Single substitutions in a minibinder against a DUF4364 protein

The target is a DUF4364 domain-containing protein from Eubacteriales.

Target sequence: MSSIENSRELAENKLILLYIIHNLESPVTNLLITKIILENKLMNYIFLQQYLDELCEGKFLTKIDSDEKLSYSISSAGKQSLEYFTSLIPAGIKARIDEALNKYKKSKKNEINIQSDFVAVKENEYIVSLRICEGSFTYIDLKMSVGSRNDANKICDNWAQNSEKLYSKILSALTDTGNDNFGK

Starting binder: SRRARREERAEEIIEEMQPIAEVTLRFRMRRAGGEEAANSPVGQRYLRNVLRQLRERLERRALERIDAEERN

Predicted complex (target, then binder):
């Protein structure tokens, strides 16, 4: 894959993010952006997070890190860049995004559901279940065996308190395989 | 040193690839927004944002290619 293809993809994907955030009620949470991007297969999670970081560094987005959420607002430079270069986004992709945003706006009553629990299956085996969902969309659904009740409790408590951070770390770890940037 | 040679070879790959990508990106931006938009302060800042990230990705790709060659 040529460097030409990579530069086009980077420019397109960054404009796609500006377009989505511009067309949603500000500020837009990282989880909501992630849901829309993954549900519609627009880019992979690692690239999404890198693009958001780069757009913030370039001051095309403003990062708002308050309480337990990470959110973004589009800046005046972001709006102007989108206005100038919006035709770099293929029309078919814009249509898919518009449809996805309409669907979200019609169903935005859904709340984030964070679940953690465990069950004993035998003397030294506990199955821990960890989930984050929004309506029918599953961000993550994990099951794992642990050898002690104390470990199961620690995992569930940590999930309940830190689920967004843990989700980001897990997904980053699983997708960081050395095929990190070129065409994904 | 091995580390120094690896870094030198990665830089050679990047220096070959990056100018071609830059010319192509500038052309696409002019087609999309026109000469005035592409040369504007905001347009140039967007270009730099994309090119900086492109260089980081080319560097990682170059290092991965070098590492794969060394395993053979």
């Amino acid at each position: 894959m040529s460097s030409i293809e990579n530069s086009r993809e980077l420019a397109e994907n960054k404009l796609i993010l500006l377009y989505i955030i511009h067309n949603l009620e500000s500020p837009v949470t990282n989880l909501l952006i992630t849901k829309i991007i993954l549900e519609n297969k627009l880019m992979n999670y690692i690239f999404l997070q890198q693009y958001l970081d780069e757009l913030c560094e370039g001051k095309f987005l403003t990062k708002i890190d308050s309480d337990e959420k990470l959110s973004y607002s589009i800046s005046s430079a972001g709006k102007q860049s989108l206005e100038y270069f919006t035709s770099l986004i293929p029309a078919g992709i814009k249509a898919r995004i518009d449809e996805a945003l309409n669907k979200y706006k019609k169903s935005k009553k859904n709340e984030i559901n964070i679940q953690s629990d465990f069950v004993a299956v035998k003397e030294n085996e506990y199955i821990v279940s960890l989930r984050i969902c929004e309506g029918s969309f599953t961000y993550i659904d994990l099951k794992m065996s642990v050898g002690s009740r104390n470990d199961a409790n620690k995992i569930c408590d940590n999930w309940a308190q830190n689920s967004e951070k843990l989700y980001s770390k897990i997904l980053s770890a699983l997708t960081d395989t050395g095929n990190d940037n070129f065409g994904k | 040193s091995r580390r120094a040679r690896r870094e030198e070879r990665a830089e050679e790959i990047i220096e070959e690839m990056q100018p071609i990508a830059e010319v192509t990106l500038r052309f696409r931006m002019r087609r999309a927004g026109g000469e005035e938009a592409a040369n504007s302060p905001v347009g140039q800042r967007y270009l730099r944002n994309v090119l900086r990230q492109l260089r980081e990705r080319l560097e990682r790709r170059a290092l991965e290619r070098i590492d794969a060659e060394e395993r053979n």

All structures and effects on binding described here are computed, not measured.

The first trial is Q53H. In the binder's third helix, Q53 lies against target L10, Y51 and E54 and hydrogen-bonds to K14. Predicted binding is about the same. Histidine keeps only the E54 contact, but new contacts elsewhere may compensate. The starting design remains the running best.

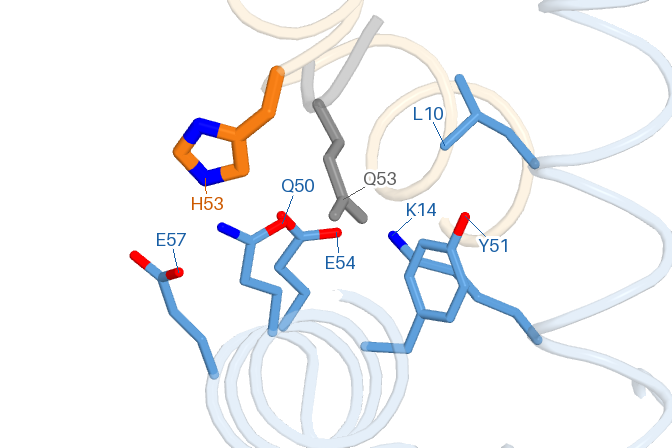
Q53H near target L10, K14, Y51 and E54, with the old side chain gray, the new one orange and target residues blue. The close-ups each come from a single predicted structure, whose polar contacts are dashed; the discussion ignores those that don't recur across predictions.

R45E reverses the charge of a third-helix residue that rests on target F60 and hydrogen-bonds to the backbone of G58. The modelled interface holds steady. Glutamate still touches F60, so the lost bond seems dispensable. The change is not kept.

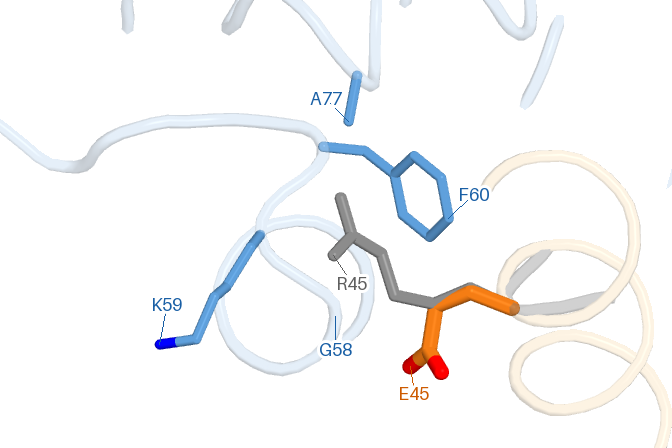
R45E beside target G58 and F60.

S40D alters a binder loop residue that only grazes target Y84. The change is predicted to weaken binding greatly, and it is dropped. No reliable bound arrangement emerges. So light a contact does not explain this, though aspartate may disturb the loop or sit poorly near the aromatic ring.

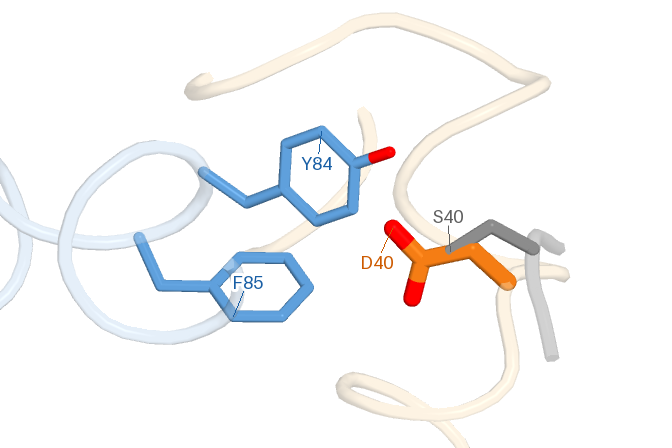
S40D overlaid on the earlier pose, near target Y84 and F85.

Next comes Y46T, in the third helix. The tyrosine nestles among target K14, L15, F60 and F85 and hydrogen-bonds to the backbone of A11. The modelled interface deteriorates severely, and tyrosine stays. The variant cannot be placed with confidence, probably because threonine is too short to fill this largely hydrophobic pocket.

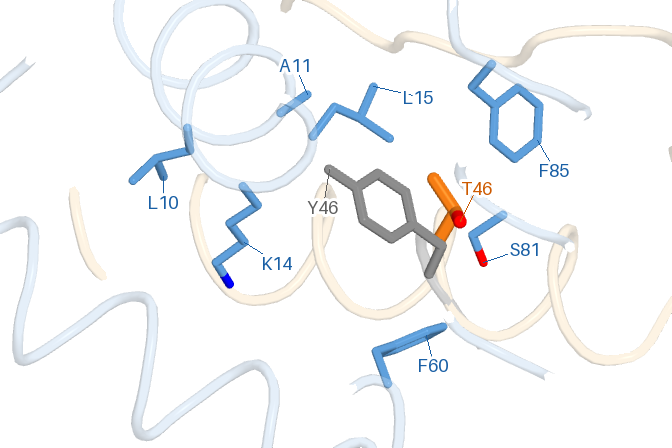
Y46T overlaid on the earlier pose, among target A11, K14, L15, F60 and F85.

R60A removes a third-helix arginine that forms a salt bridge with target D180. Predicted binding hardly moves. Alanine makes no lasting contact, suggesting that this ion pair near the end of the target chain contributes little. The running best is unchanged.

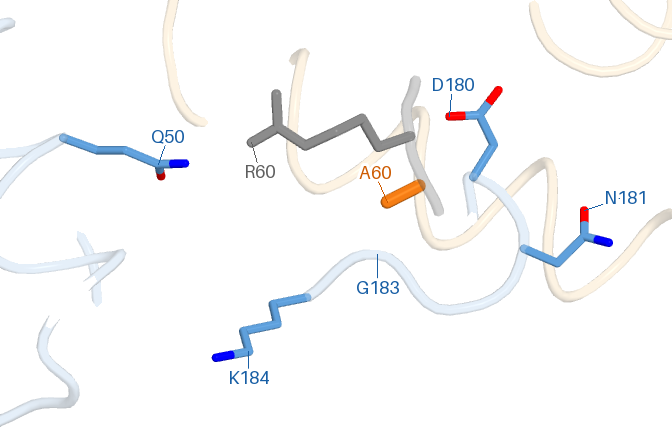
R60A near target D180.

V50Y enlarges a third-helix residue that sits against target A11. A large weakening of binding is predicted, and valine is retained. Tyrosine touches target L10 as well as A11, but binder M17 and I20 lose their contacts with target S3 and I4. The ring may prop the two proteins apart.

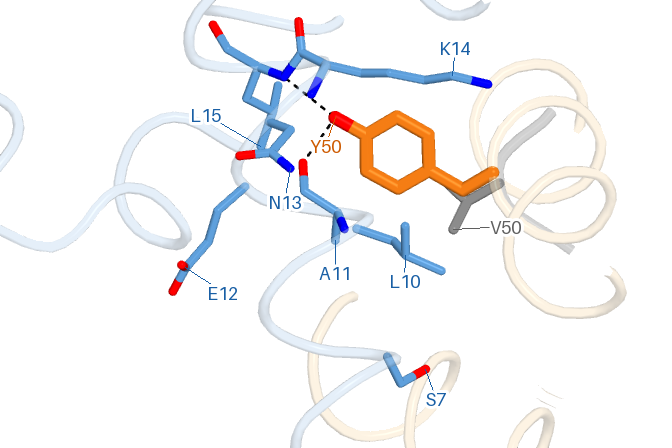
V50Y facing target L10 and A11.

In the binder's first helix, M17E replaces a methionine that lies against target S3 and bonds to it through its backbone. The modelled interface deteriorates sharply, so the change is discarded. No dependable complex is found. Glutamate has the same backbone groups, so the likelier cause is a charge where a nonpolar side chain used to pack.

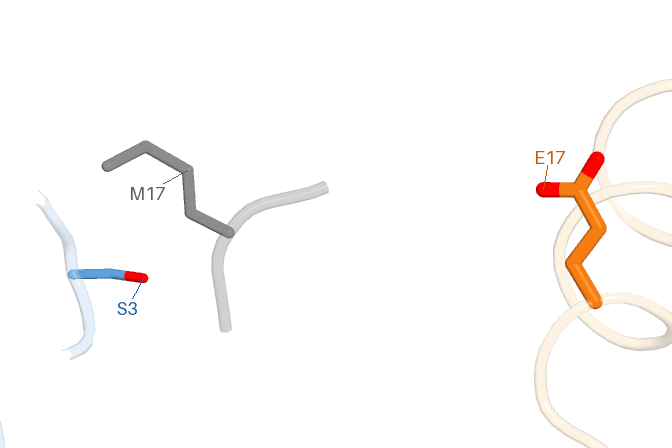
M17E overlaid on the earlier pose, beside target S3.

Further along that helix, T24M changes a residue touching target I4. It is predicted to weaken binding greatly and is also set aside. The variant has no well-defined position on the target, perhaps because the longer side chain does not fit beside I4.

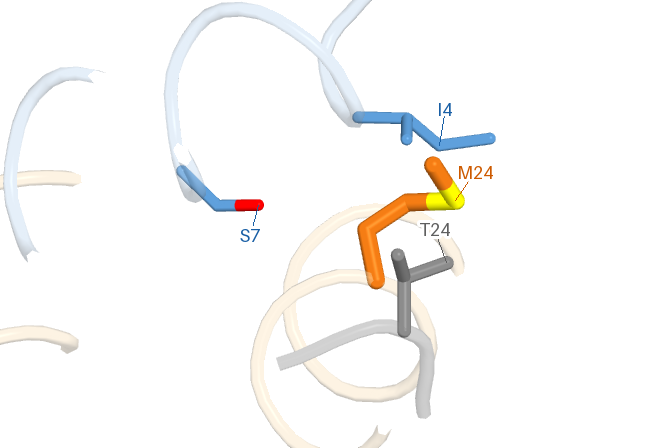
T24M overlaid on the earlier pose, near target I4 and S7.

N49K alters a third-helix asparagine that rests on target F60 and hydrogen-bonds to K14 and the backbone of E54. Predicted binding falls steeply, and asparagine stays. No convincing bound pose results. A lysine side chain cannot both donate and accept hydrogen bonds as an amide does, and it would probably repel target K14.

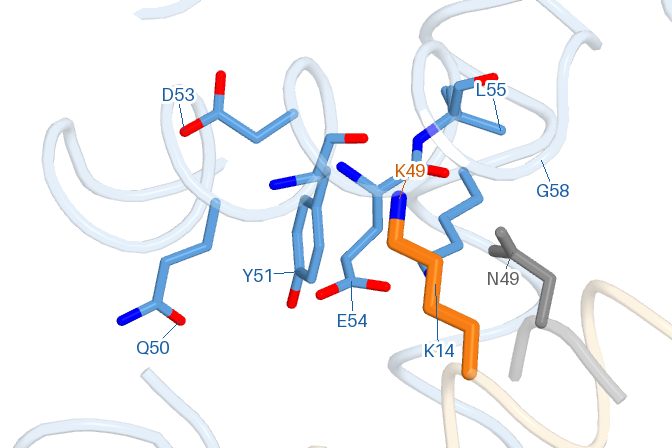
N49K overlaid on the earlier pose, near target K14 and E54.

R61Q changes a residue late in the third helix that leans on target F182. The change is predicted to strengthen binding. Glutamine hydrogen-bonds to target N6 instead, and a bond to a helix may be worth more than contact with the potentially mobile tail. This variant becomes the running best.

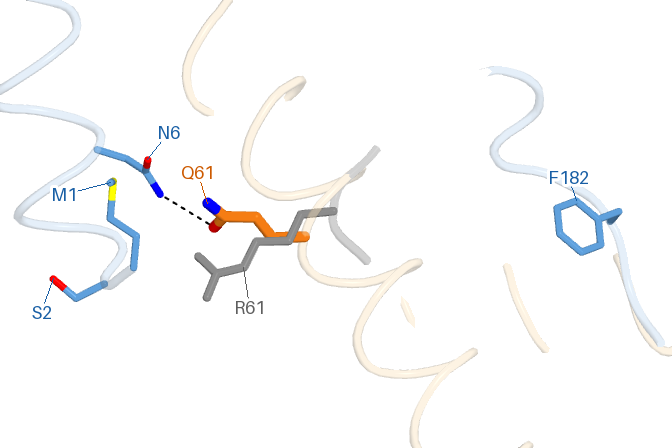
R61Q with target N6 and F182.

R28H replaces a first-helix arginine that touches target R8 and L88, despite sharing the positive charge of R8. The modelled interface deteriorates, and arginine is retained. Histidine still meets R8 but no longer reaches L88, while contacts shift elsewhere. The long side chain's packing may outweigh the repulsion.

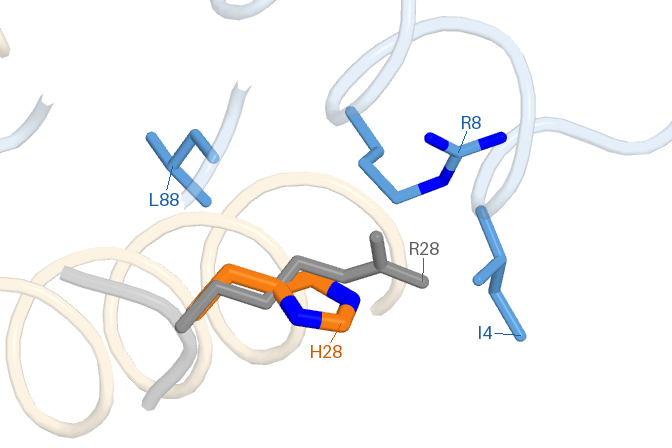
R28H beside target R8 and L88.

L58K puts a charge on a third-helix residue that packs against target S3. Binding is predicted to weaken greatly, so leucine stays. Lysine merely brushes target S2, S3 and N6, and binder M17 loses its backbone bond to S3. Nonpolar packing appears to matter around this end of the target helix.

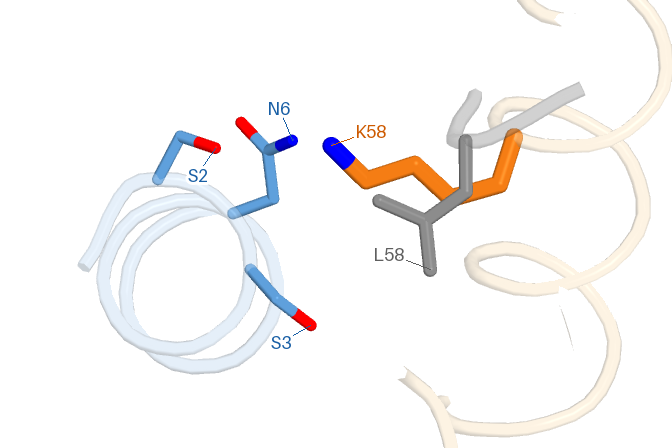
L58K near target S2, S3 and N6.

E56R reverses the charge of a third-helix glutamate lying close to the similarly charged target E54. The modelled interface deteriorates severely, and the change is dropped. Arginine does form a salt bridge with E54, but binder M17, Y46 and Q53 lose contacts with target S3, A11 and E54, respectively. The new pair may come at the expense of the wider fit.

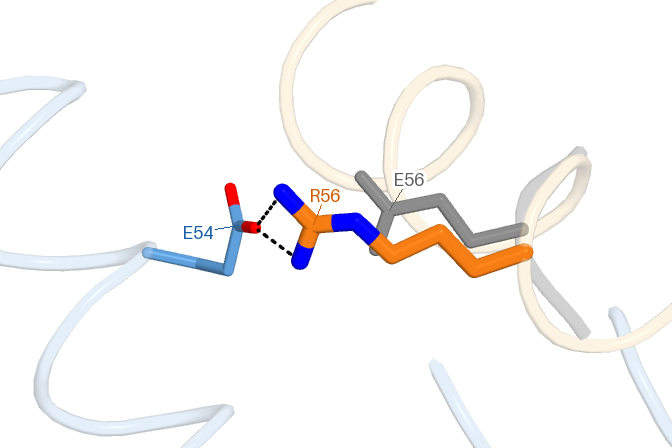
E56R beside target E54.

T24D returns to the first-helix threonine that touches target I4. The modelled interface improves. Aspartate keeps that contact and adds a salt bridge to target R8. Unlike methionine, it is short and complements the nearby positive charge, which probably explains the gain. The running best now carries R61Q+T24D.

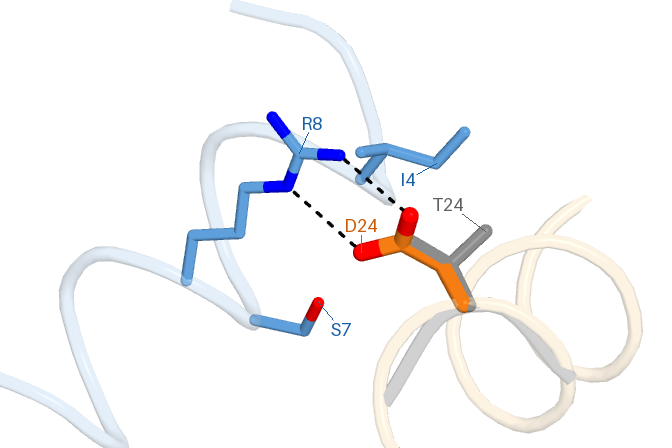
T24D with target I4 and R8.

E56D shortens the binder glutamate, which now hydrogen-bonds to target Q50 and remains near E54. Predicted binding is essentially unchanged. Aspartate loses the Q50 bond while staying close to E54, so that bond seems to matter little. The change is not carried forward.

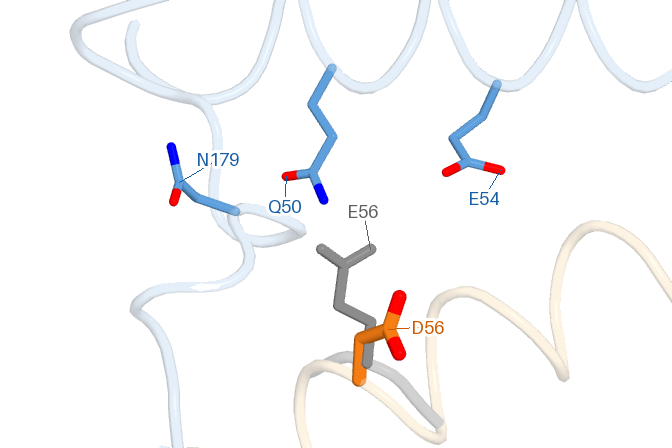
E56D near target Q50 and E54.

Y46W revisits the binder tyrosine, which now packs against target A11, K14, L15 and F60 and bonds to the backbone of A11. The modelled interface neither improves nor deteriorates appreciably. Tryptophan gives up A11 but reaches target L18, L55 and F85, so extra hydrophobic contact may offset the lost bond. The running best keeps tyrosine.

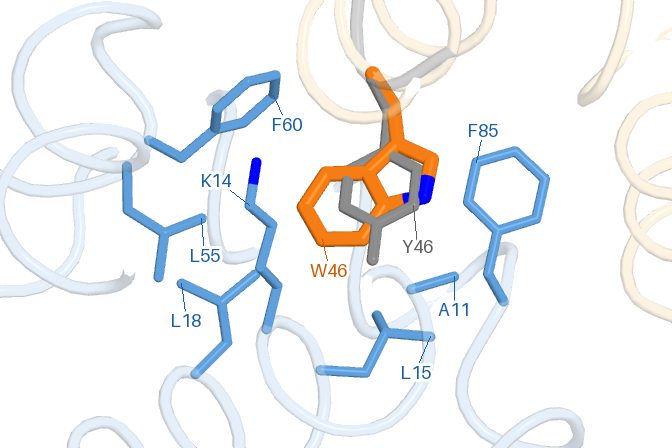
Y46W among target A11, K14, L15, L18, L55, F60 and F85.

R57L replaces a third-helix arginine that lies along target N6 and L10, hydrogen-bonds to N6 and Y51, and pairs with E9. The change is predicted to weaken binding and is not kept. Leucine preserves the packing on N6 and L10, which points to the missing polar bonds as the likely cost.

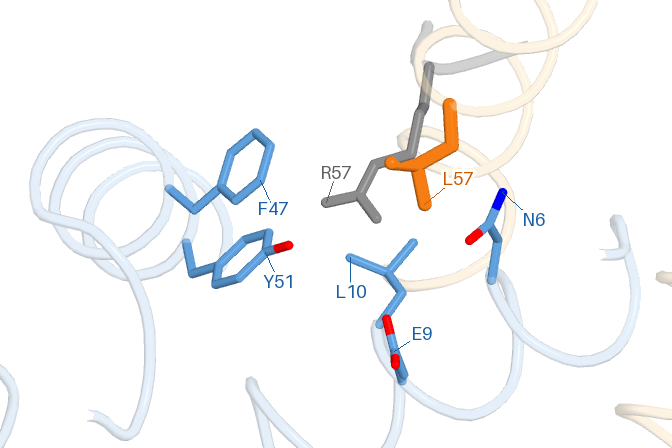
R57L with target N6, E9, L10 and Y51.

V50W places tryptophan at the binder valine facing target A11. Predicted binding weakens greatly, and valine stays. The ring touches target S7, L10 and A11 and bonds to the backbone of S7, but binder Y46 loses its packing on A11 and K14, and binder R57 its bond to N6. As with tyrosine here, the bulk seems to displace neighbouring contacts.

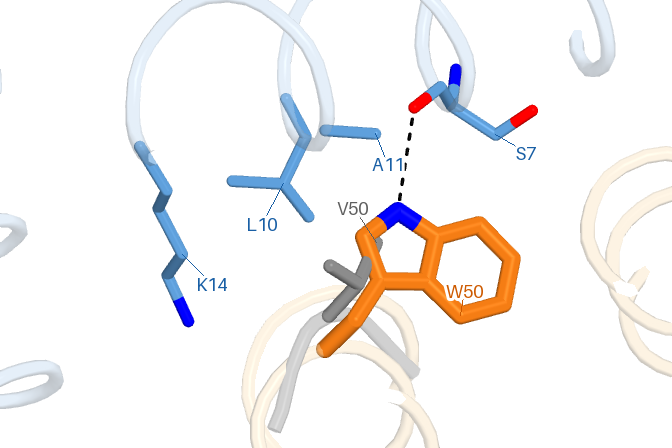
V50W against target S7, L10, A11 and K14.

The best design overall carries R61Q+T24D. Its modelled interface is confidently placed, and it is predicted to bind much more strongly than the starting design.

Final binder: SRRARREERAEEIIEEMQPIAEVDLRFRMRRAGGEEAANSPVGQRYLRNVLRQLRERLERQALERIDAEERN

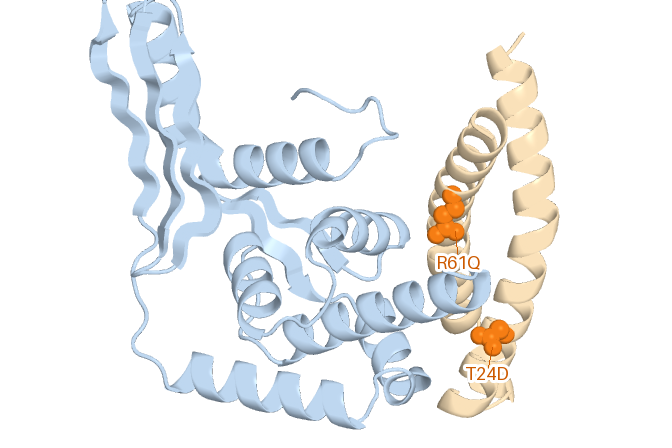
The final complex, with the target pale blue, the binder pale orange and the changed side chains as orange spheres.

For this target, the predictions favor a binder that fits closely along the helix running from target S3 to L15. They favor a large aromatic side chain, tyrosine or tryptophan, at binder position 46, in the pocket by target L15 and F60, and a compact one such as valine at position 50, opposite target A11. Nonpolar binder M17 and L58 are preferred beside target S3, and the long binder R28 beside target R8 and L88.

The favored polar contacts are binder N49 with target K14 and the E54 backbone, binder D24 with target R8, binder Q61 with target N6, and binder R57 with target N6, E9 and Y51. Binder positions 45, 53 and 60 tolerate the substitutions tried, and position 56 accepts either acidic residue.

The predictions argue against threonine at binder position 46, aromatic bulk at 50, methionine at 24, histidine at 28 and leucine at 57. They also disfavor a negative charge at 17 or 40 and a positive charge at 49, 56 or 58, even where that charge gains a salt bridge.